The starting design is a 69-residue minibinder with three helices and one strand, set against an HK97 gp10 family phage protein from Shouchella, possibly a single domain of it. All structures and binding effects described here are computed predictions, not measurements.

Target sequence: MGLKYGQVKLASFFSRKKREILREINQAIEDTAQYIQAQAMLLAPVDEGNLKNSIQIYYLRGGTAAVVQVEADYGIYVEYGTGIYAVKGNGRSTPWTYYKGGKFYTTRGQRAQPYWNPALDLGHAYFKRRVAAIRI

Starting binder: MLEKILRKVLNRMLKKNDEKLEKIDRNKYISDLSEEEMEDYFFYGPGLGEALLNFPVKEFLKKVEKELQ

Predicted structure:
């Protein structure tokens, strides 16, 4: 009776602890995804409302994974710049045409306005702190 | 006792993940990752307007069980 009772109580404790950890992990994932989204929205150029609204969160595997994604196709050009101002790409010295918001624009380039990479850096640091702070 | 073990395993896995992140292919989208690759990351941020947050639950539980032996 005593050994069997003690074994059942211990097994119940381990099961409860595992569930508590998984719940805290789900919360940490959600908090971090929302933090990245918020930071990217804050850092995005003031006049890029459509870009800000395109930052989406998708939760996977019942909350033990998430993807944060900028769905606006031009978002990479805002981040890295174009033309003679490009940070990581091949710049152009001649005018070129691009499509944005249903209109065509002609430009020699635009300056990089980083919003995503800084949000990633902040989010990575936040995630490590948030996971380290889980009460086990 | 269990709490110390859980914390120890978690901290080791986070440290290993940071080392892995130094070597990621920043030109590889999340959709280009296999399910096995996705499971291996805590954080994957290629700089292409995407971020993956993940907790490798199977590996965590496996390491905890090993520490309890």
């Amino acid at each position: 009776m005593g050994l069997k009772y003690g074994q059942v109580k211990l097994a119940s404790f381990f099961s409860r602890k595992k569930r508590e950890i998984l719940r805290e992990i789900n919360q940490a994932i959600e908090d971090t995804a929302q933090y990245i989204q918020a930071q990217a929205m804050l850092l995005a150029p003031v006049d890029e409302g459509n870009l800000k609204n395109s930052i989406q969160i998708y939760y996977l595997r019942g909350g033990t994974a998430a993807v944060v994604q900028v769905e606006a196709d031009y978002g990479i050009y805002v981040e890295y710049g174009t033309g003679i101002y490009a940070v990581k790409g091949n710049g152009r010295s001649t005018p070129w045409t691009y499509y944005k918001g249903g209109k065509f624009y002609t430009t020699r380039g635009q300056r990089a306005q980083p919003y995503w990479n800084p949000a990633l850096d902040l989010g990575h640091a936040y995630f490590k702190r948030r996971v380290a702070a889980i009460r086990i | 006792m269990l709490e110390k073990i859980l914390r120890k395993v978690l901290n080791r896995m986070l440290k290993k993940n940071d080392e892995k992140l130094e070597k990621i292919d920043r030109n590889k989208y999340i959709s280009d990752l296999s399910e096995e690759e996705m499971e291996d990351y805590f954080f994957y941020g290629p700089g292409l307007g995407e971020a993956l947050l993940n907790f490798p639950v199977k590996e965590f539980l496996k390491k905890v069980e090993k520490e309890l032996q």

The binder's strand runs alongside a target strand: binder Gly49, Ala51, Leu53 and Phe55 form backbone hydrogen bonds with target Val70, Val68, Ala66 and Thr64, respectively. This pairing points binder Leu53 and Phe55 toward a hydrophobic surface that includes target Ile25, Ile29 and Ile36.

The binder's first helix lies across target Ile21, Val131 and Ile136, and its third covers target Lys18, Ile21 and Leu22. Its second helix offers acidic side chains to target Arg61, and the following loop sets binder Phe42 and Phe43 against the target helix bearing Phe127.

Each candidate is made from, and compared with, the best design so far, called the parent.

## Candidate 1

Replacing binder Phe43 with Asp, Phe55 with Ser and Glu65 with Ser gives a candidate that ranks lower. Loop residue 43 loses target Leu120, His124 and Phe127. In the strand, Ser55 keeps the backbone pairing and hydrogen-bonds to target Asn26, but gives up target Ile25. Position 65, in the third helix, has no steady contact either way, so the loss of aromatic packing is the likely cost.

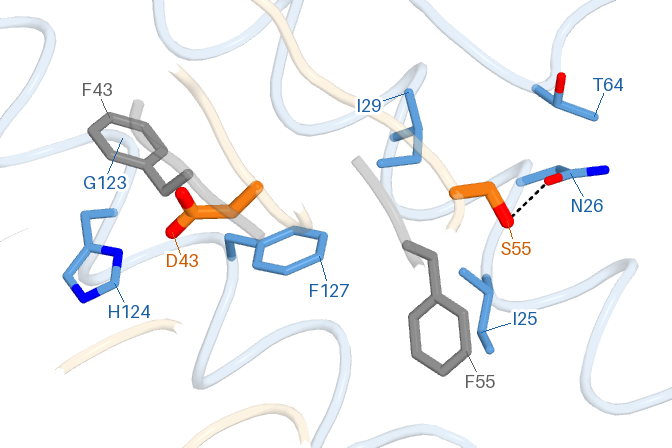
Binder Phe55 to Ser and Phe43 to Asp near target Ile25, Asn26 and Phe127, with old side chains gray, new ones orange and target residues blue. Dashes in these pictures mark polar contacts in a single prediction; the discussion ignores those that don't recur across predictions.

## Candidate 2

With binder Met38 to Gln, Glu50 to Ile and Phe55 to Val, predicted binding is far weaker. The binder shifts, and although Ile50 reaches target Val68, Trp116 and Leu120, Val55 loses both its packing and its backbone bond. Met38, in the second helix, was only marginally involved. New contacts at one end of the strand apparently cannot make up for releasing the other.

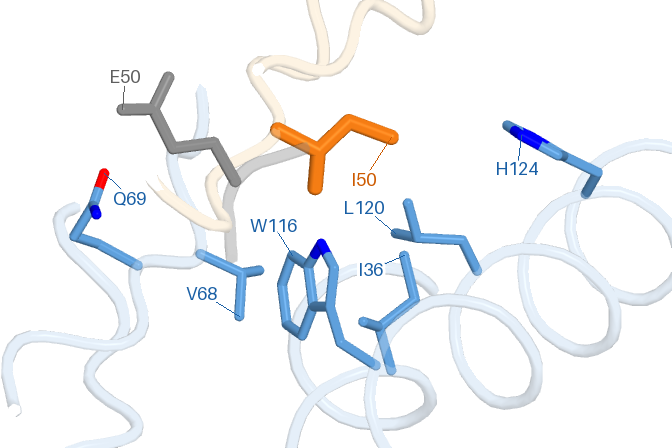
Binder Glu50 to Ile, with target Val68, Trp116 and Leu120.

## Candidate 3

Binder Glu39 to Lys, Glu50 to Ser and Asn54 to Tyr are together predicted to be neutral. Reversing the charge at 39 removes a salt bridge from the second helix to target Arg61, which suggests that this bridge is dispensable. On the strand, Tyr54 retains a hydrogen bond to that arginine, while Ser50 exchanges a bond to target Trp116 for contact with target Gln69.

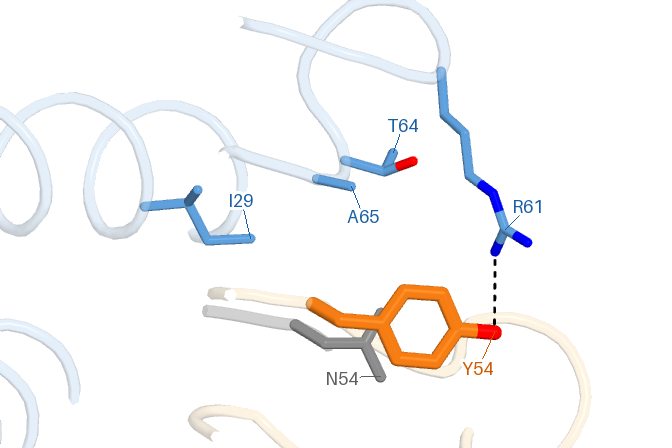
Binder Asn54 to Tyr beside target Arg61 and Ala65.

## Candidate 4

Binder Glu35 to Asp, Phe42 to Tyr and Leu53 to Ile leave the ranking about level. Ile53, as hydrophobic as leucine, retains the strand's contacts with target Ile29, Thr32, Ala33, Ile36 and Phe127. Tyr42 adds a hydrogen bond from the loop to target His124, while the shorter Asp35 in the second helix loses target Arg61. These changes may offset each other.

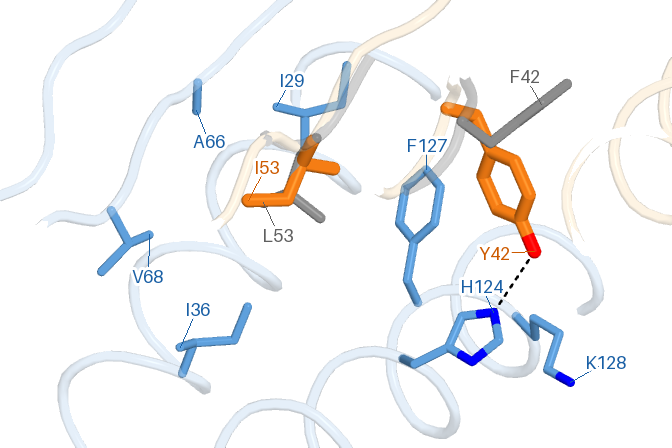
Binder Leu53 to Ile and Phe42 to Tyr, with target Ile29, Ile36, His124 and Phe127.

## Candidate 5

Predicted binding weakens with binder Glu3 to Ile, Phe43 to Tyr and Leu53 to Thr. The smaller, more polar Thr53 no longer reaches target Ala33 or Ile36, probably leaving the hydrophobic pocket underfilled. However, Tyr43 also loses steady contact, and Ile3 in the first helix cannot form the salt bridge to target Lys17, so the cost may be shared.

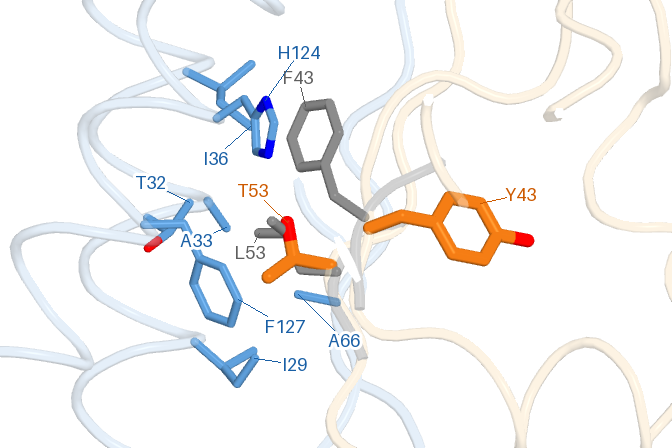
Binder Leu53 to Thr and Phe43 to Tyr, with target Ala33, Ile36 and Phe127.

## Candidate 6

The combination of binder Leu53 to Tyr, Asn54 to Leu and Phe60 to Ile is predicted to be deleterious. Tyr53 leaves the pocket and loses its backbone bond to target Ala66, while Leu54 turns toward target Ile25 and Phe127. The strand seems to rearrange rather than bury a large ring with a polar tip. In the third helix, Ile60 also loses target Ile21.

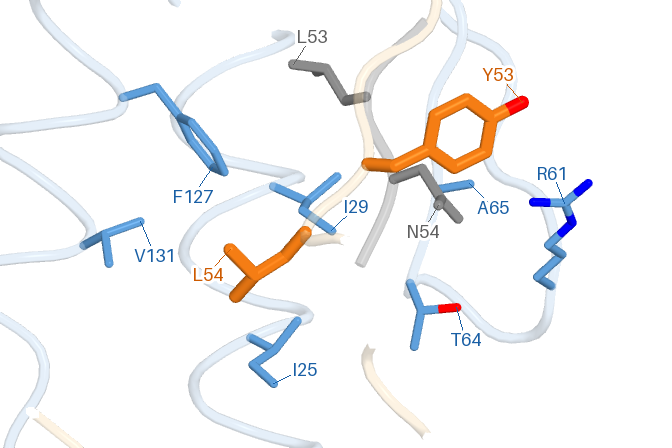
Binder Leu53 to Tyr and Asn54 to Leu near target Ile25, Ala65 and Phe127.

## Candidate 7

This candidate, carrying binder Gly47 to Glu, Ala51 to Glu and Leu53 to Phe, ranks far lower. The binder moves, and the replaced positions lose their backbone bonds to target Tyr80, Val68 and Ala66, respectively. Ala51 faced target Trp116, and placing a charge in such nonpolar surroundings plausibly disrupts the strand pairing.

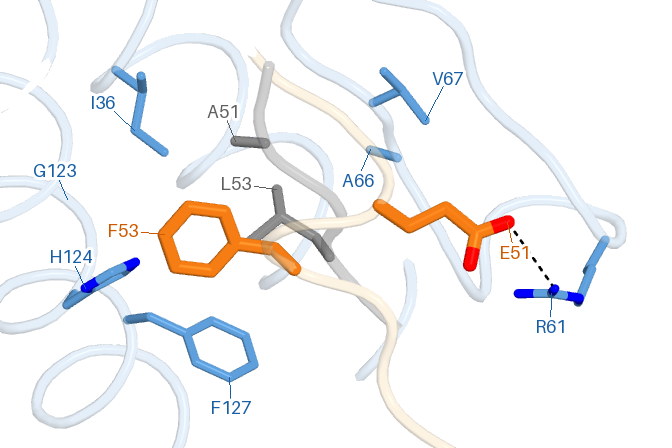
Binder Leu53 to Phe and Ala51 to Glu, with target Ile36, Ala66 and Val67.

## Candidate 8

Predicted binding is essentially unchanged by binder Leu14 to Met, Glu39 to Asp and Gly49 to Leu. Just before the strand, Leu49 keeps its backbone bond and adds contacts around target Ile76 and Trp116. Met14 extends from the first helix to target Phe127 and Lys128, and Asp39 preserves its salt bridge. Extra contacts alone evidently do not ensure a higher rank.

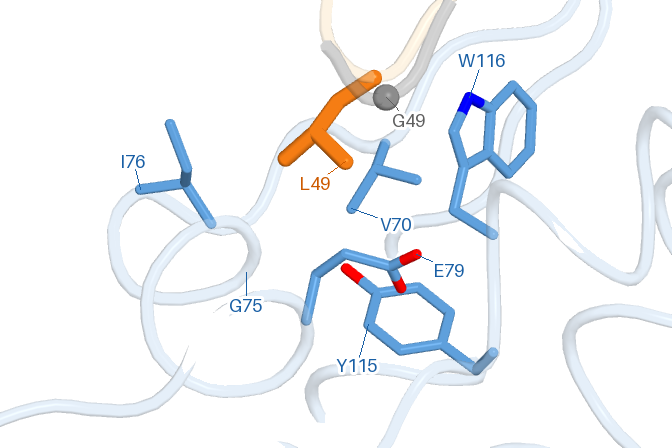
Binder Gly49 to Leu among target Val70, Ile76 and Trp116.

## Candidate 9

Binder Phe43 to Tyr, Leu48 to Ile and Leu53 to Phe rank alongside the parent. Here Phe53 stays paired with target Ala66 and lies against target Thr32, Ile36 and Phe127. In the loop, Tyr43 holds target His124 and Ile48 meets target Ile76. Since phenylalanine can fit at 53, the glutamates become the likelier cause of the drop in candidate 7.

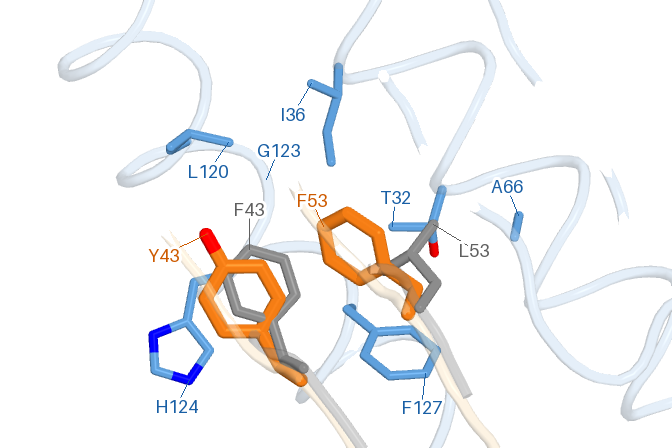
Binder Leu53 to Phe and Phe43 to Tyr, with target Thr32, Ile36, His124 and Phe127.

## Candidate 10

The predicted effect of binder Glu39 to Lys, Glu50 to Ser and Ala51 to Val is neutral. Val51 extends the strand's packing from target Trp116 to target Val68 and Leu120, a good chemical match. Meanwhile Ser50 moves to target Gln69, Lys39 loses the salt bridge, and binder Leu53 loses target Phe127, possibly masking a gain.

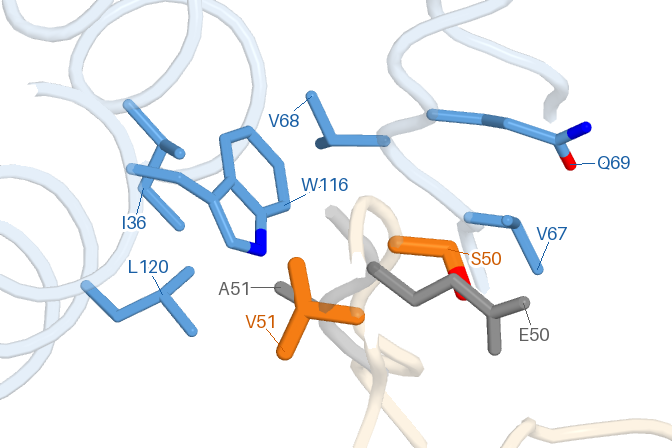
Binder Ala51 to Val and Glu50 to Ser near target Val68, Gln69, Trp116 and Leu120.

## Candidate 11

Binder Phe42 to Gly, Glu50 to Pro and Asn54 to Phe are predicted to be strongly deleterious. Gly42 has no side chain to cover target Phe127, Pro50 loses the bond to target Trp116, and Phe54 touches target Arg61 without hydrogen-bonding to it. Glycine may also loosen the loop, and proline generally suits strands poorly.

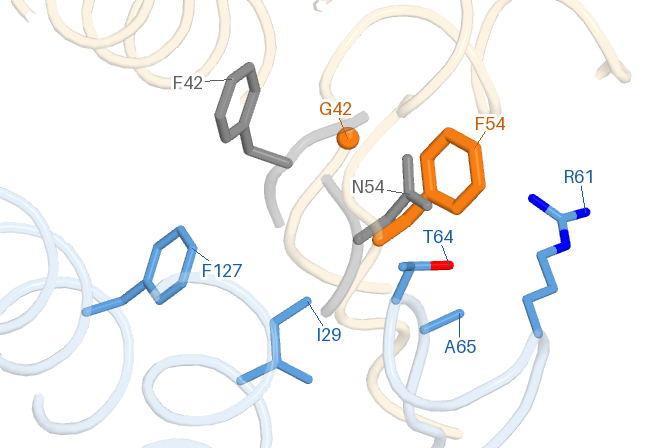
Binder Asn54 to Phe and Phe42 to Gly, with target Arg61 and Phe127.

## Candidate 12

The ranking holds steady with binder Glu3 to Met, Leu6 to Tyr and Glu39 to His. In the first helix, Met3 and Tyr6 give up target Lys17 but still cover target Ile136. His39 rests against target Arg61 without a salt bridge. Both lost charge pairs appear expendable while the nonpolar packing survives.

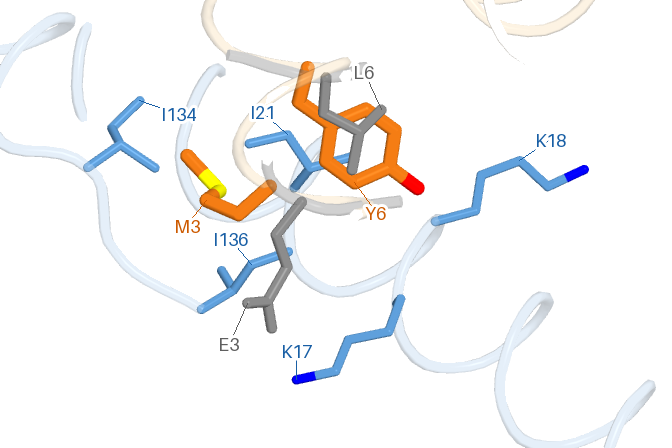
Binder Leu6 to Tyr and Glu3 to Met near target Lys17, Ile21 and Ile136.

## Candidate 13

Changing binder Asp18, Phe43 and Gly47 each to Gln weakens predicted binding. In the first helix, Gln18 loses the hydrogen bond to target His124 and the salt bridge to target Lys128. In the loop, Gln43 gives up target Leu120 and Phe127, and Gln47 trades its bond to target Tyr80 for contact with target Asn117. A looser hold on the target's His124 helix is a reasonable explanation.

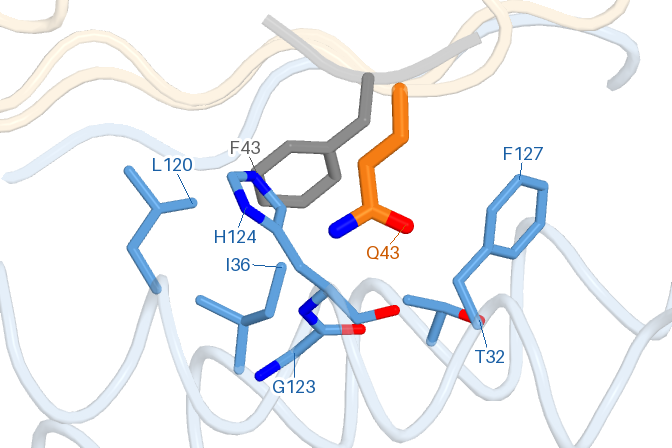
Binder Phe43 to Gln, with target Leu120, His124 and Phe127.

## Candidate 14

With binder Ile30 to Leu, Phe42 to Val and Ala51 to Val, the candidate ranks higher. Val51 keeps its backbone bond and fills the hydrophobic space among target Ile36, Val68, Trp116 and Leu120. Loop residues Leu30 and Val42 retain target Val67 and Phe127, respectively. Fuller packing probably helps, but Val51 also appeared in neutral candidate 10, so the credit belongs to the combination. All three replacements pass into the new parent.

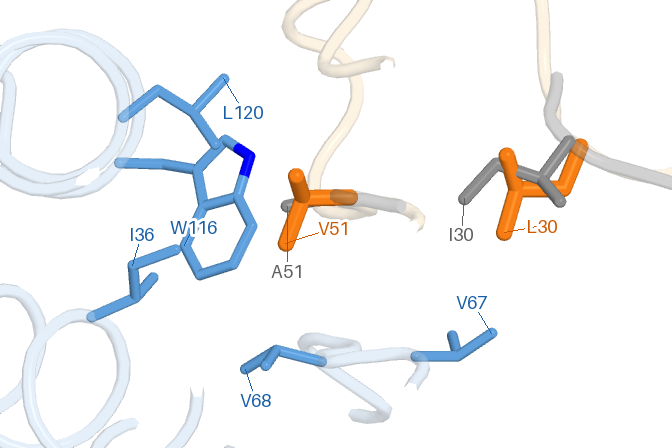
Binder Ala51 to Val and Ile30 to Leu, with target Ile36, Val67, Val68 and Trp116.

## Candidate 15

Binder Leu30 to Ser, Glu50 to Thr and Asn54 to Tyr rank far lower than this parent. The small, polar Ser30 abandons target Val67. On the strand, Thr50 loses the hydrogen bond that this parent makes to target Gln69, and Tyr54 loses the one to target Arg61. Tyr54 was tolerated in candidate 3, which points tentatively to the other replacements.

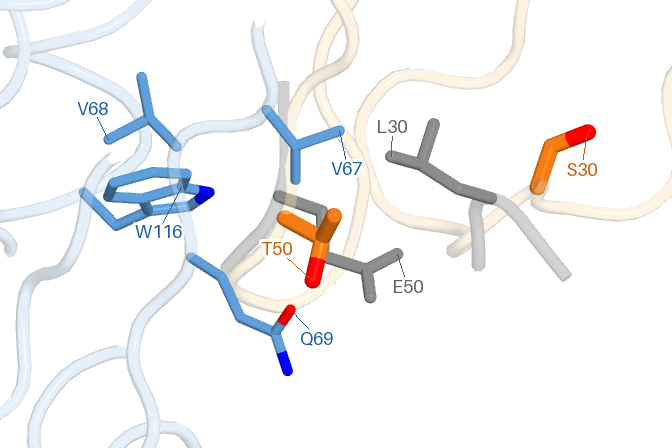
Binder Glu50 to Thr and Leu30 to Ser near target Val67 and Gln69.

## Candidate 16

Binder Asp32 to Glu, Glu39 to Asp and Val57 to Glu are predicted to be beneficial. Loop residue 32 has no steady contact before or after, and Asp39 maintains the bridge to target Arg61. In the third helix, Glu57 loses target Thr64 but keeps target Leu22, which binder Leu61 now also touches, and binder Glu65 gains a salt bridge to target Lys18. That helix may be better seated, though the replaced residues' own contacts do not explain the gain. This candidate becomes the parent.

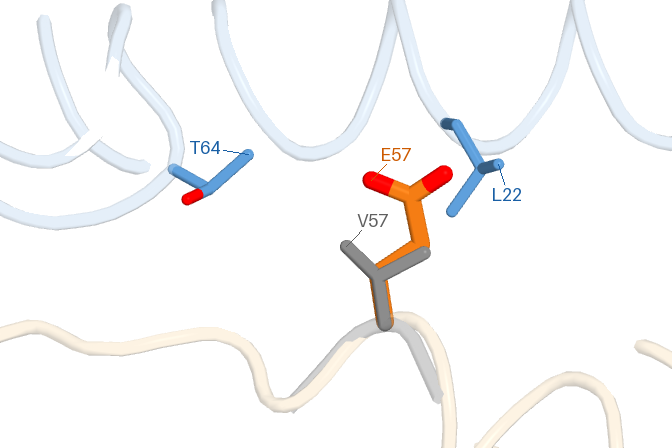
Binder Val57 to Glu beside target Leu22 and Thr64.

## Candidate 17

Predicted binding is weaker after binder Leu48 to Ser, Leu61 to Glu and Lys63 to Glu. In the third helix, Glu61 gains a salt bridge to target Lys18, but both it and binder Phe60 lose target Leu22. Binder positions 48 and 63 had little or no contact to lose. The charge pair seems a poor exchange for hydrophobic cover.

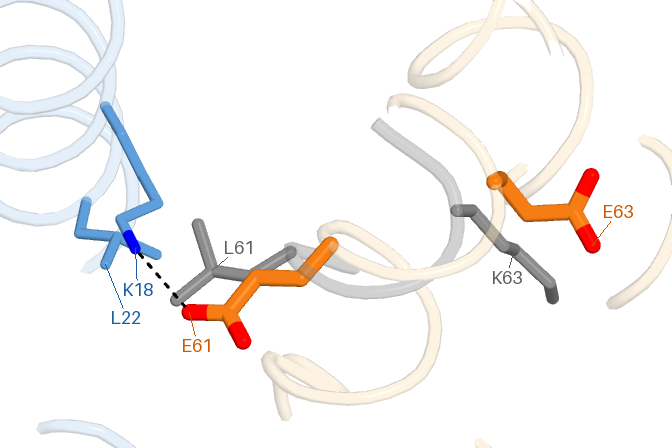
Binder Leu61 to Glu and Lys63 to Glu, with target Lys18 and Leu22.

## Candidate 18

With binder Leu21 to Thr, Phe43 to Thr and Phe55 to Asp, the candidate ranks far lower. It cannot be placed reliably on the target, so its contacts are unknown. In the parent, Leu21 of the first helix only grazes the target, whereas Phe43 covers target Ile36, Gly123 and His124, and Phe55 covers target Leu22 and Ile25. Removing both rings probably strips away major hydrophobic anchors.

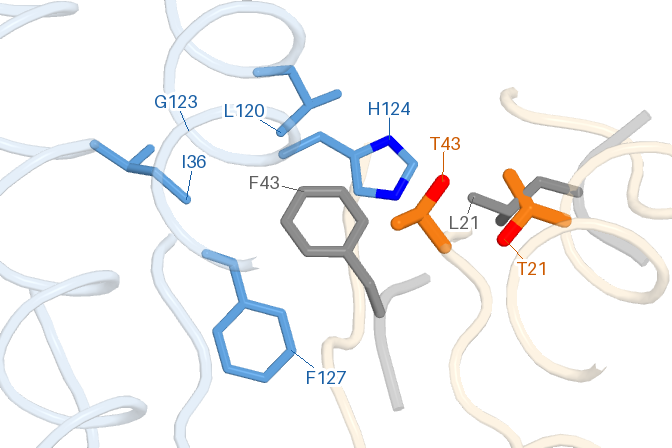
Binder Phe43 to Thr and Leu21 to Thr, laid onto the parent's pose, with target Ile36, Gly123 and His124.

## What the target wants

Candidate 16 is the best design overall, ranking far higher than the start, with a confidently predicted interface. It carries Ile30 to Leu, Asp32 to Glu, Glu39 to Asp, Phe42 to Val, Ala51 to Val and Val57 to Glu.

Final binder: MLEKILRKVLNRMLKKNDEKLEKIDRNKYLSELSEEEMDDYVFYGPGLGEVLLNFPEKEFLKKVEKELQ

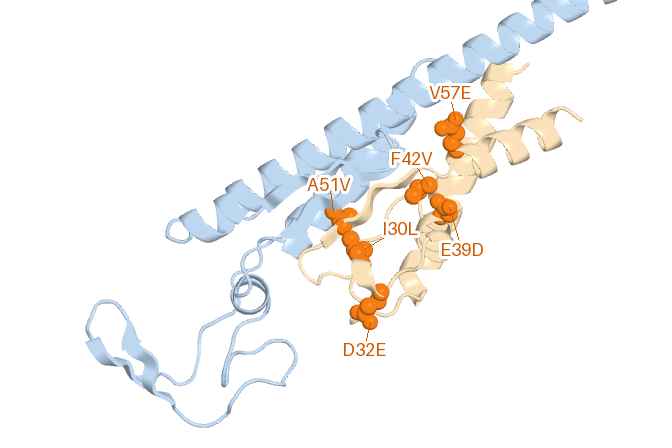
The final complex, with the target pale blue, the binder pale orange and side chains that differ from the start as orange spheres.

Because replacements always came in groups, preferences at single positions are inferences. The predictions favor a binder strand paired with target Thr64 through Val70, with hydrophobic side chains facing the neighboring helices. That means valine at binder position 51, leucine at 53 (isoleucine or phenylalanine can serve) and phenylalanine at 55.

Around the strand, they favor an aromatic ring at binder position 43 and hydrophobic residues at 30, 42, 60 and 61, with valine sufficient at 42. The first helix supplies further nonpolar cover, and its Asp18 appears worth keeping opposite target His124 and Lys128. The salt bridges from binder positions 3, 35 and 39 seem individually expendable.

The predictions disfavor small or nonaromatic polar residues in place of the binder's Phe43 and Phe55, threonine or tyrosine at 53, glutamate at 51 or 61, and changes that break the strand's backbone pairing.